User: The target is a tetratricopeptide repeat protein from Planktothricoides: METFFWRGLIHYQNKNYPQAIEDFTQIIKQDANKGEAYYFRGSAYKKVGKPKLGNQDIKKAAELFPVENI

The starting design is an antibody Fv: VH: QVQLVQSGAEVKETGESLNISCKVSGNNSNFQWVSWVRQMPGNGLEWMGRIFPSYSLTNYRPSFQGHVTISADKSTSTAYLQWRSLKASDTAMYYCARESMVVSGDDVVDIPAAIWGQGTMVTVSS VL: EIVMTQSPLTLPVTPGAPASISCRSSQSLLDSDGYNLFDWYLQKPGQSPQLLIYLASNRASGVPDRFSGSGSGTDFTLKISRVEAEDVGVYYCMQSLDGVDFGQGTRLEIK

The predicted pose of the binder on its target:
Amino acid sequence: METFFWRGLIHYQNKNYPQAIEDFTQIIKQDANKGEAYYFRGSAYKKVGKPKLGNQDIKKAAELFPVENI
Amino acid sequence: QVQLVQSGAEVKETGESLNISCKVSGNNSNFQWVSWVRQMPGNGLEWMGRIFPSYSLTNYRPSFQGHVTISADKSTSTAYLQWRSLKASDTAMYYCARESMVVSGDDVVDIPAAIWGQGTMVTVSS
Amino acid sequence: EIVMTQSPLTLPVTPGAPASISCRSSQSLLDSDGYNLFDWYLQKPGQSPQLLIYLASNRASGVPDRFSGSGSGTDFTLKISRVEAEDVGVYYCMQSLDGVDFGQGTRLEIK
Repeated sequence: METFFWRGLIHYQNKNYPQAIEDFTQIIKQDANKGEAYYFRGSAYKKVGKPKLGNQDIKKAAELFPVENI
Repeated sequence: QVQLVQSGAEVKETGESLNISCKVSGNNSNFQWVSWVRQMPGNGLEWMGRIFPSYSLTNYRPSFQGHVTISADKSTSTAYLQWRSLKASDTAMYYCARESMVVSGDDVVDIPAAIWGQGTMVTVSS
Repeated sequence: EIVMTQSPLTLPVTPGAPASISCRSSQSLLDSDGYNLFDWYLQKPGQSPQLLIYLASNRASGVPDRFSGSGSGTDFTLKISRVEAEDVGVYYCMQSLDGVDFGQGTRLEIK
């Protein structure tokens, strides 16, 4: 069930970051390895001035995605 | 490693439709933003918009909203830039560029245009 | 939209001489983590743009150490300690804090 994930993405697109964070948090509770949820929640945390929580989520997303060097 | 390979040059007439492509090869890259950048002849770079291929999330520069369509096919890791009806002012070089994540100290930071395609020249004549 | 203003727009340089390119943004590019979401690109003749400097001051892989970036907030500088023939091209600054905007470009030329 990805209903919360799609709703979270819509909120993110509309810059409704607190609501997006809530929806991504629900997805993470259901699937702690959904890297996209951490990526977007982390990005939303940074937008609402919570950079430490944002960085924690982005680091988790980076562990779950293939990483390449630049 | 990751490579962005764009479709070949196009010579078109005003009013024709067009779809150009950007295939991301190498590692699975459906989870990173792909941007389209326009460079009109003799001019600088203009960001047009981006797509997150796994969910087809798009953001457009307002001046391009409604004038082009950005889409993707995640099964082939390919992003697209589409026109329904070309204008002579659409004559330009078009690049795709992909985001990369970089470790910086204890942080991971996104670099939005880290890797670029080779460009697709589009020429539109009246 | 954040306006990115580069100067100079054309920069003729004697081989071996230093070069400096300025970029000013219409608003601060510091994100909530204190990173400047600001990058430099080089487009060599006939080529795609390539990343030179990311987050204001970090050289991308393979970029010679004669290139350095500095600045924060609204004022950023790219320096080349000794210009070589291979450095010819157009240099662009770019912000990614709110959308994406490029500077107008600075054409580096050997005179």

How does it sit?

Reply: Numbering sequentially along each chain, heavy-chain CDR-H1 and CDR-H2 cover target Leu9, Glu36, Tyr39, Phe40 and Phe65, while CDR-H3 reaches target Ile58, Glu68 and Ile70. Light-chain Asp33 forms a salt bridge with target Lys46. Every structure here, and every gain, loss or lack of change, is computed rather than measured.

User: What does heavy-chain Leu57→Thr/light-chain Ser32→Ala do?

Reply: Leu57 rests against target Leu9 and Phe40; Ser32 grazes target Lys46 and Pro51. Predicted affinity decreases sharply. The variant cannot be placed reliably, so lost hydrophobic contact at heavy-chain 57 is only a possible cause.

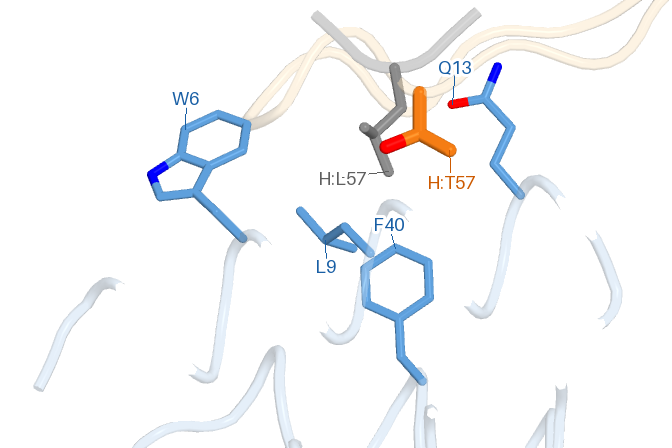
Heavy-chain Leu57→Thr, old side chain gray and new orange, with target Trp6, Leu9, Gln13 and Phe40 in blue. Only one of the repeated predictions is pictured each time, with dashes for its possible hydrogen bonds; only those that persist from model to model count as bonds in the text.

User: And heavy-chain Phe52→Ile/Leu57→Asn?

Reply: Phe52 contacts target Tyr39 and Phe40, adjoining Leu57's patch. The pair is predicted to diminish binding greatly, leaving the starting design as the running best. No dependable pose emerges; smaller side chains may cover this hydrophobic surface poorly.

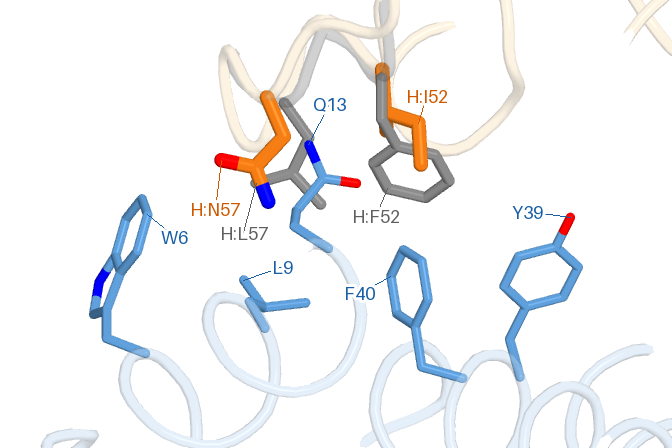
Heavy-chain Phe52→Ile/Leu57→Asn, laid onto the earlier pose, with target Leu9, Tyr39 and Phe40.

User: What about heavy-chain Asp107→Leu/Asp110→Gln?

Reply: These aspartates hydrogen-bond to target Asn55 and Tyr39, respectively. Predicted affinity is essentially unchanged, and neither mutation is kept. Leu107 leans on Asn55 and Gln110 preserves the Tyr39 bond, suggesting that neither charge is essential.

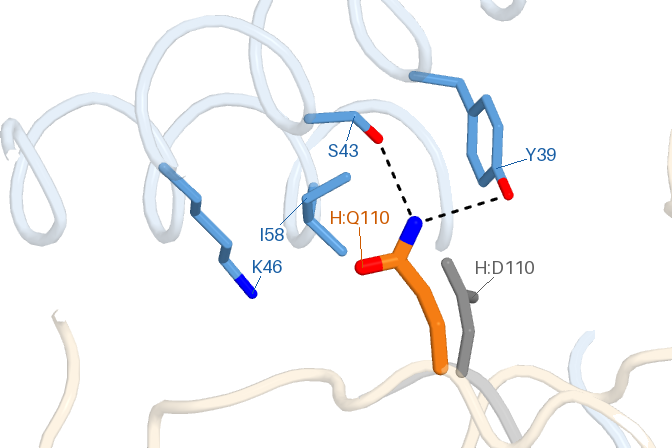
Heavy-chain Asp110→Gln with target Tyr39, Ser43, Lys46 and Ile58.

User: How does heavy-chain Gln32→Arg/Ser100→Ala fare?

Reply: Gln32 has no lasting contact, while Ser100 hydrogen-bonds to target Glu68. Predicted affinity increases greatly, making this the running best.

Arg32 forms a salt bridge with Glu68 and hydrogen-bonds to the backbone of target Phe65 and Pro66. Ala100 nestles against target Glu68 and Ile70, while heavy-chain Asn28 and the heavy-chain Met101 backbone gain bonds to Glu68. Arginine's reach and positive charge probably suit this acidic loop, though the mutations' contributions cannot be separated.

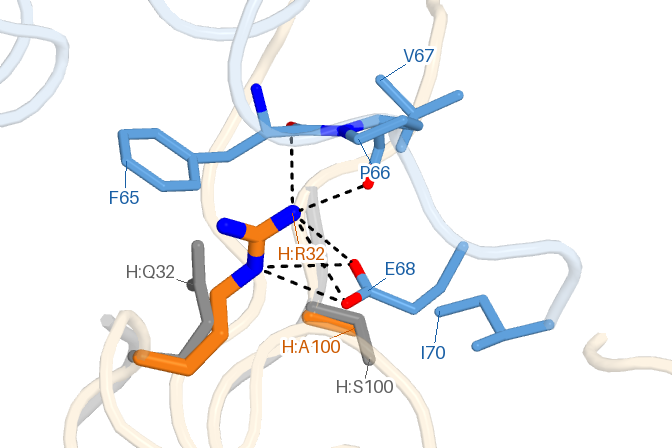
Heavy-chain Gln32→Arg/Ser100→Ala with target Phe65, Pro66, Glu68 and Ile70.

User: And heavy-chain Val108→Ile/Ile111→Val?

Reply: Val108 touches target Ile58, Lys59, Ala62 and Val67; Ile111 touches target Ile70. This variant is predicted to boost binding and becomes the running best. Ile108 loses Ala62 but adds a bond from its backbone to target Lys46, and Val111 retains Ile70. Hydrophobic fit may improve, although heavy-chain Trp33 loses its bond to target Tyr39.

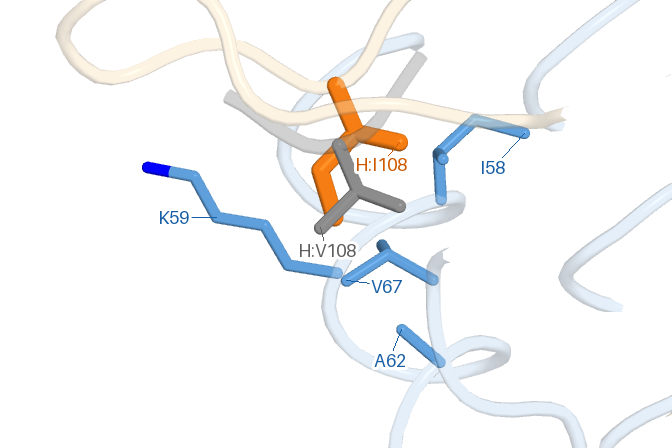
Heavy-chain Val108→Ile with target Ile58, Lys59, Ala62 and Val67.

User: What about heavy-chain Asn27→Val/Leu57→Tyr/Asp106→Lys with light-chain Asp98→Asn?

Reply: Asn27 brushes target Glu68, Leu57 covers target Leu9 and Phe40, Asp106's backbone bonds to target Lys59, and Asp98 pairs with target Lys15. Predicted affinity decreases. Tyr57 adds a hydrogen bond to target Gln13, but Val27 has no stable partner and both lysine interactions fade. Making the binder more positive beside target lysines may be the cost.

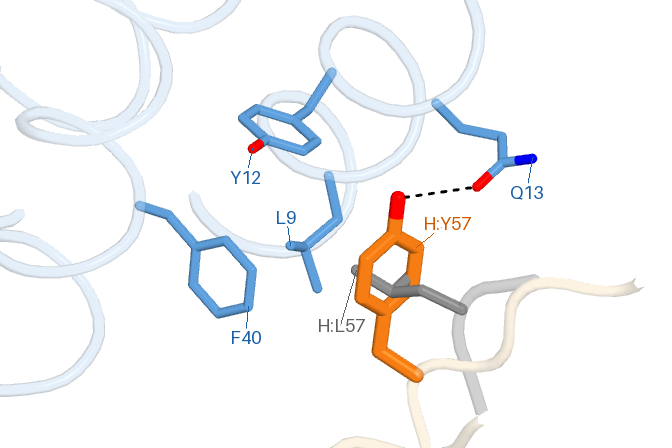
Heavy-chain Leu57→Tyr with target Leu9, Tyr12, Gln13 and Phe40.

User: What happens with heavy-chain Phe31→Ile/Asp106→Arg?

Reply: Phe31 lies against target Glu36, Tyr39 and Phe65; Asp106's backbone bonds to target Lys59. A large decrease in predicted affinity follows. Arg106 keeps that bond, but Ile31 reaches only Phe65. Losing the broad ring, placing a positive charge near Lys59, or both could be responsible.

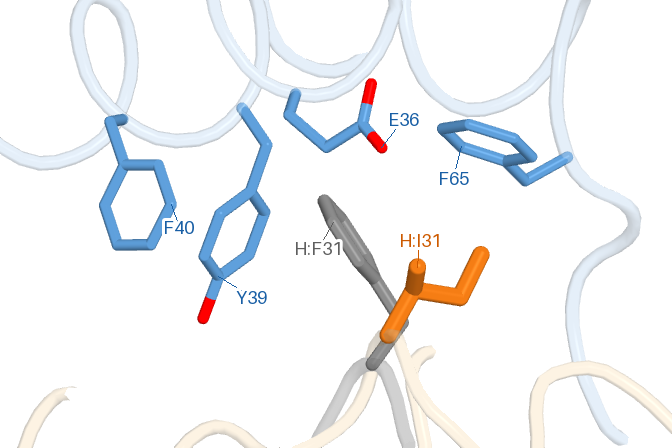
Heavy-chain Phe31→Ile with target Glu36, Tyr39, Phe40 and Phe65.

User: And heavy-chain Phe52→Tyr/Asp107→Leu?

Reply: Phe52 meets target Tyr39 and Phe40, and Asp107 hydrogen-bonds to target Asn55. The pair is predicted to diminish binding. Tyr52 keeps the same partners, Leu107 touches Asn55 without bonding, and heavy-chain Ile108 loses its bond to target Lys46. Since Leu107 appeared earlier in a neutral variant, the cause is unclear.

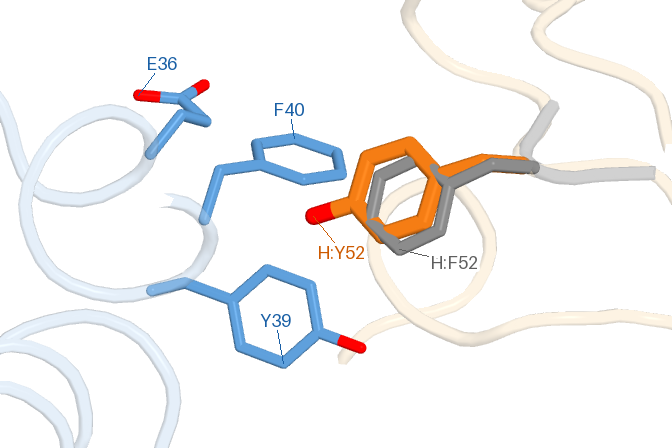
Heavy-chain Phe52→Tyr with target Glu36, Tyr39 and Phe40.

User: What about heavy-chain Phe31→Tyr/Phe52→Tyr/Leu57→Phe/Glu99→Asn?

Reply: The first three together cover target Leu9, Glu36, Tyr39, Phe40 and Phe65, while Glu99 hydrogen-bonds to Tyr39. Predicted affinity increases, and all four mutations enter the running best.

Phe57 extends to target Tyr12 and Gln13, and Tyr52 adds target Glu36. Tyr31 and Asn99 let go of target Tyr39, which heavy-chain Trp33 now touches and hydrogen-bonds to. Broader aromatic coverage plausibly helps, but no single mutation can take the credit.

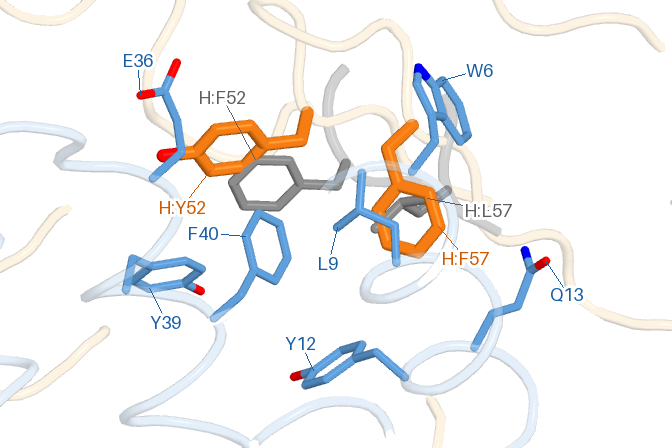
Heavy-chain Phe52→Tyr/Leu57→Phe with target Leu9, Tyr12, Gln13, Glu36, Tyr39 and Phe40.

User: How does heavy-chain Trp33→Phe/light-chain Asp33→Asn fare?

Reply: Trp33 engages target Tyr39 and Phe40; Asp33 pairs with target Lys46. Predicted affinity decreases steeply. Phe33 retains only Phe40, and Asn33 shifts to target Pro51. Removing the indole's hydrogen-bond donor and the salt bridge together probably explains the drop.

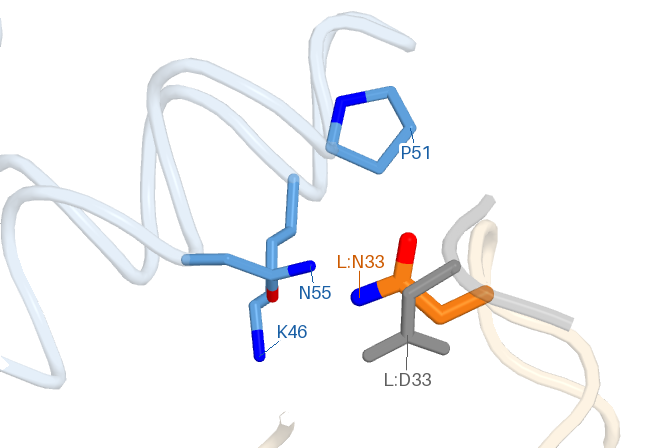
Light-chain Asp33→Asn with target Lys46, Pro51 and Asn55.

User: And heavy-chain Tyr52→Trp/Asn59→Asp?

Reply: Tyr52 contacts target Glu36, Tyr39 and Phe40; Asn59 skims target Gln13. Predicted binding holds about level, so the running best stands. Trp52 hydrogen-bonds to Glu36 and Asp59 to Gln13, but packing lost elsewhere may offset these bonds.

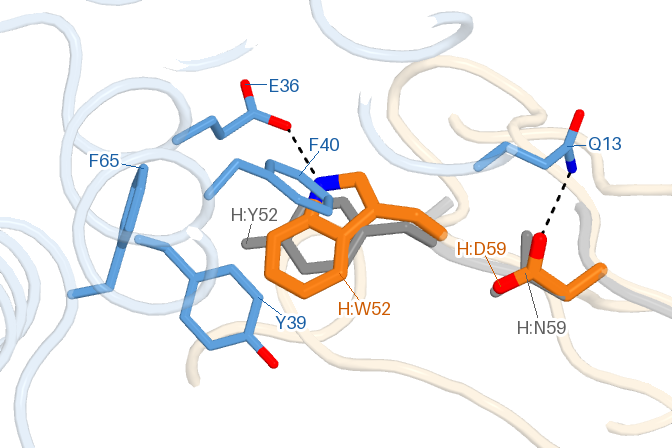
Heavy-chain Tyr52→Trp/Asn59→Asp with target Gln13, Glu36, Tyr39 and Phe40.

User: What does heavy-chain Val111→Leu/Ala114→Leu do?

Reply: Both original residues sit against target Ile70. Enlarging them is predicted to diminish binding. Leu114 keeps that contact, but Leu111 scarcely makes it and heavy-chain Ala100 loses it, suggesting crowding.

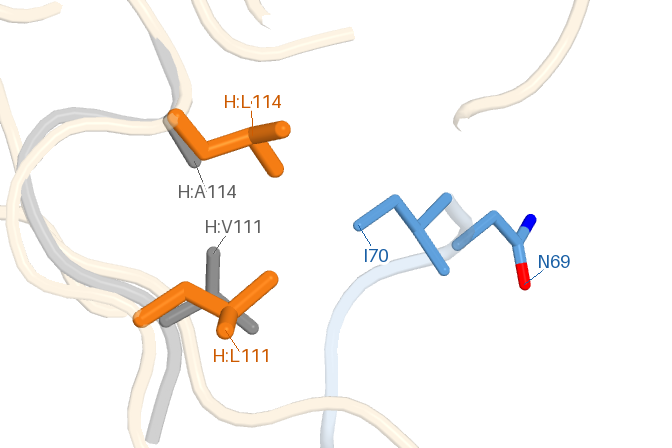
Heavy-chain Val111→Leu/Ala114→Leu with target Asn69 and Ile70.

User: What about heavy-chain Asn59→Ser/Val103→Thr?

Reply: Asn59 grazes target Gln13, and Val103 rests on target Val67. Predicted affinity hardly moves, and neither mutation is kept. Ser59 and Thr103 only brush those same partners, so these contacts probably contribute little.

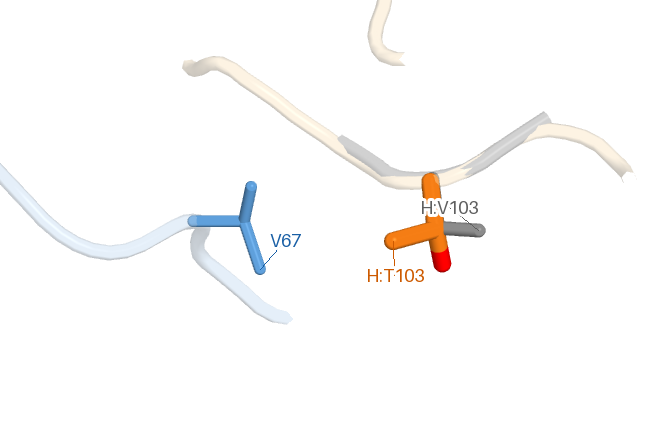
Heavy-chain Val103→Thr with target Val67.

User: And heavy-chain Arg32→Asn/light-chain Asp31→Trp?

Reply: Arg32 holds target Glu68 and the backbone of target Phe65 and Pro66; Asp31 just reaches target Lys46. Predicted affinity decreases greatly. Trp31 settles against target Lys46 and Lys47, but Asn32 makes no lasting contact, and heavy-chain Asn28 also releases the loop. Losing that network likely outweighs the new packing.

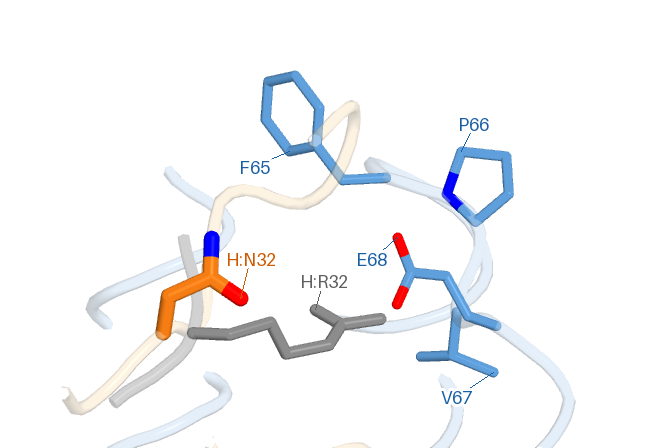
Heavy-chain Arg32→Asn with target Phe65, Pro66, Val67 and Glu68.

User: What happens with heavy-chain Tyr55→Phe/Val102→Asn/Asp107→Leu and light-chain Tyr54→Phe?

Reply: Tyr55 hydrogen-bonds to target Glu2 and Lys34, Asp107 skims target Asn55, and Val102 and Tyr54 touch target Ile70. The variant is predicted to diminish binding. Phe54 stays on Ile70, Asn102 adds a bond to that residue's backbone, and Leu107 meets Asn55. Phe55 keeps most packing but loses its hydrogen bonds, so the missing hydroxyl may contribute.

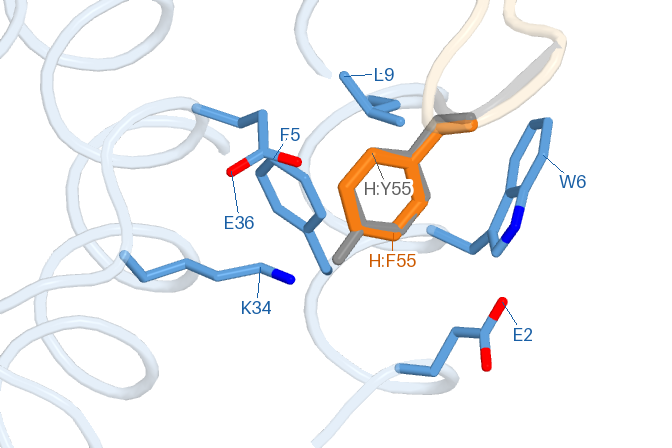
Heavy-chain Tyr55→Phe with target Glu2, Phe5, Leu9, Lys34 and Glu36.

User: Which design is best overall?

Reply: The one carrying heavy-chain Phe31→Tyr/Gln32→Arg/Phe52→Tyr/Leu57→Phe/Glu99→Asn/Ser100→Ala/Val108→Ile/Ile111→Val, with the light chain unchanged. Its interface is confidently modelled, and its predicted affinity is far above the start's.

Its sequence is: VH: QVQLVQSGAEVKETGESLNISCKVSGNNSNYRWVSWVRQMPGNGLEWMGRIYPSYSFTNYRPSFQGHVTISADKSTSTAYLQWRSLKASDTAMYYCARNAMVVSGDDIVDVPAAIWGQGTMVTVSS VL: EIVMTQSPLTLPVTPGAPASISCRSSQSLLDSDGYNLFDWYLQKPGQSPQLLIYLASNRASGVPDRFSGSGSGTDFTLKISRVEAEDVGVYYCMQSLDGVDFGQGTRLEIK

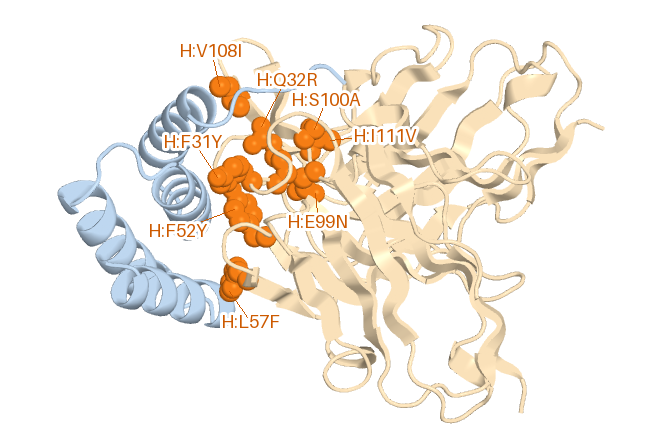
The final complex, target pale blue and binder pale orange, with changed side chains as orange spheres.

User: What does this target want from a binder?

Reply: Because mutations came in groups, preferences at single positions are inferred. The predictions favor aromatics at heavy-chain 31, 33, 52, 55 and 57, spread over the surface around target Leu9, Glu36, Tyr39 and Phe40, with Trp33 and Tyr55 also supplying hydrogen bonds. They favor heavy-chain Arg32 against target Glu68 and the nearby backbone, compact heavy-chain Ala100, Val111 and Ala114 around target Ile70, and hydrophobic heavy-chain Ile108 beside target Ile58. Acidic light-chain Asp33 and Asp98 appear to suit target Lys46 and Lys15.

The predictions argue against small polar residues at heavy-chain 57, removing the rings at heavy-chain 31 or 52, adding bulk around target Ile70, and placing positive charge at heavy-chain 106, beside target Lys59.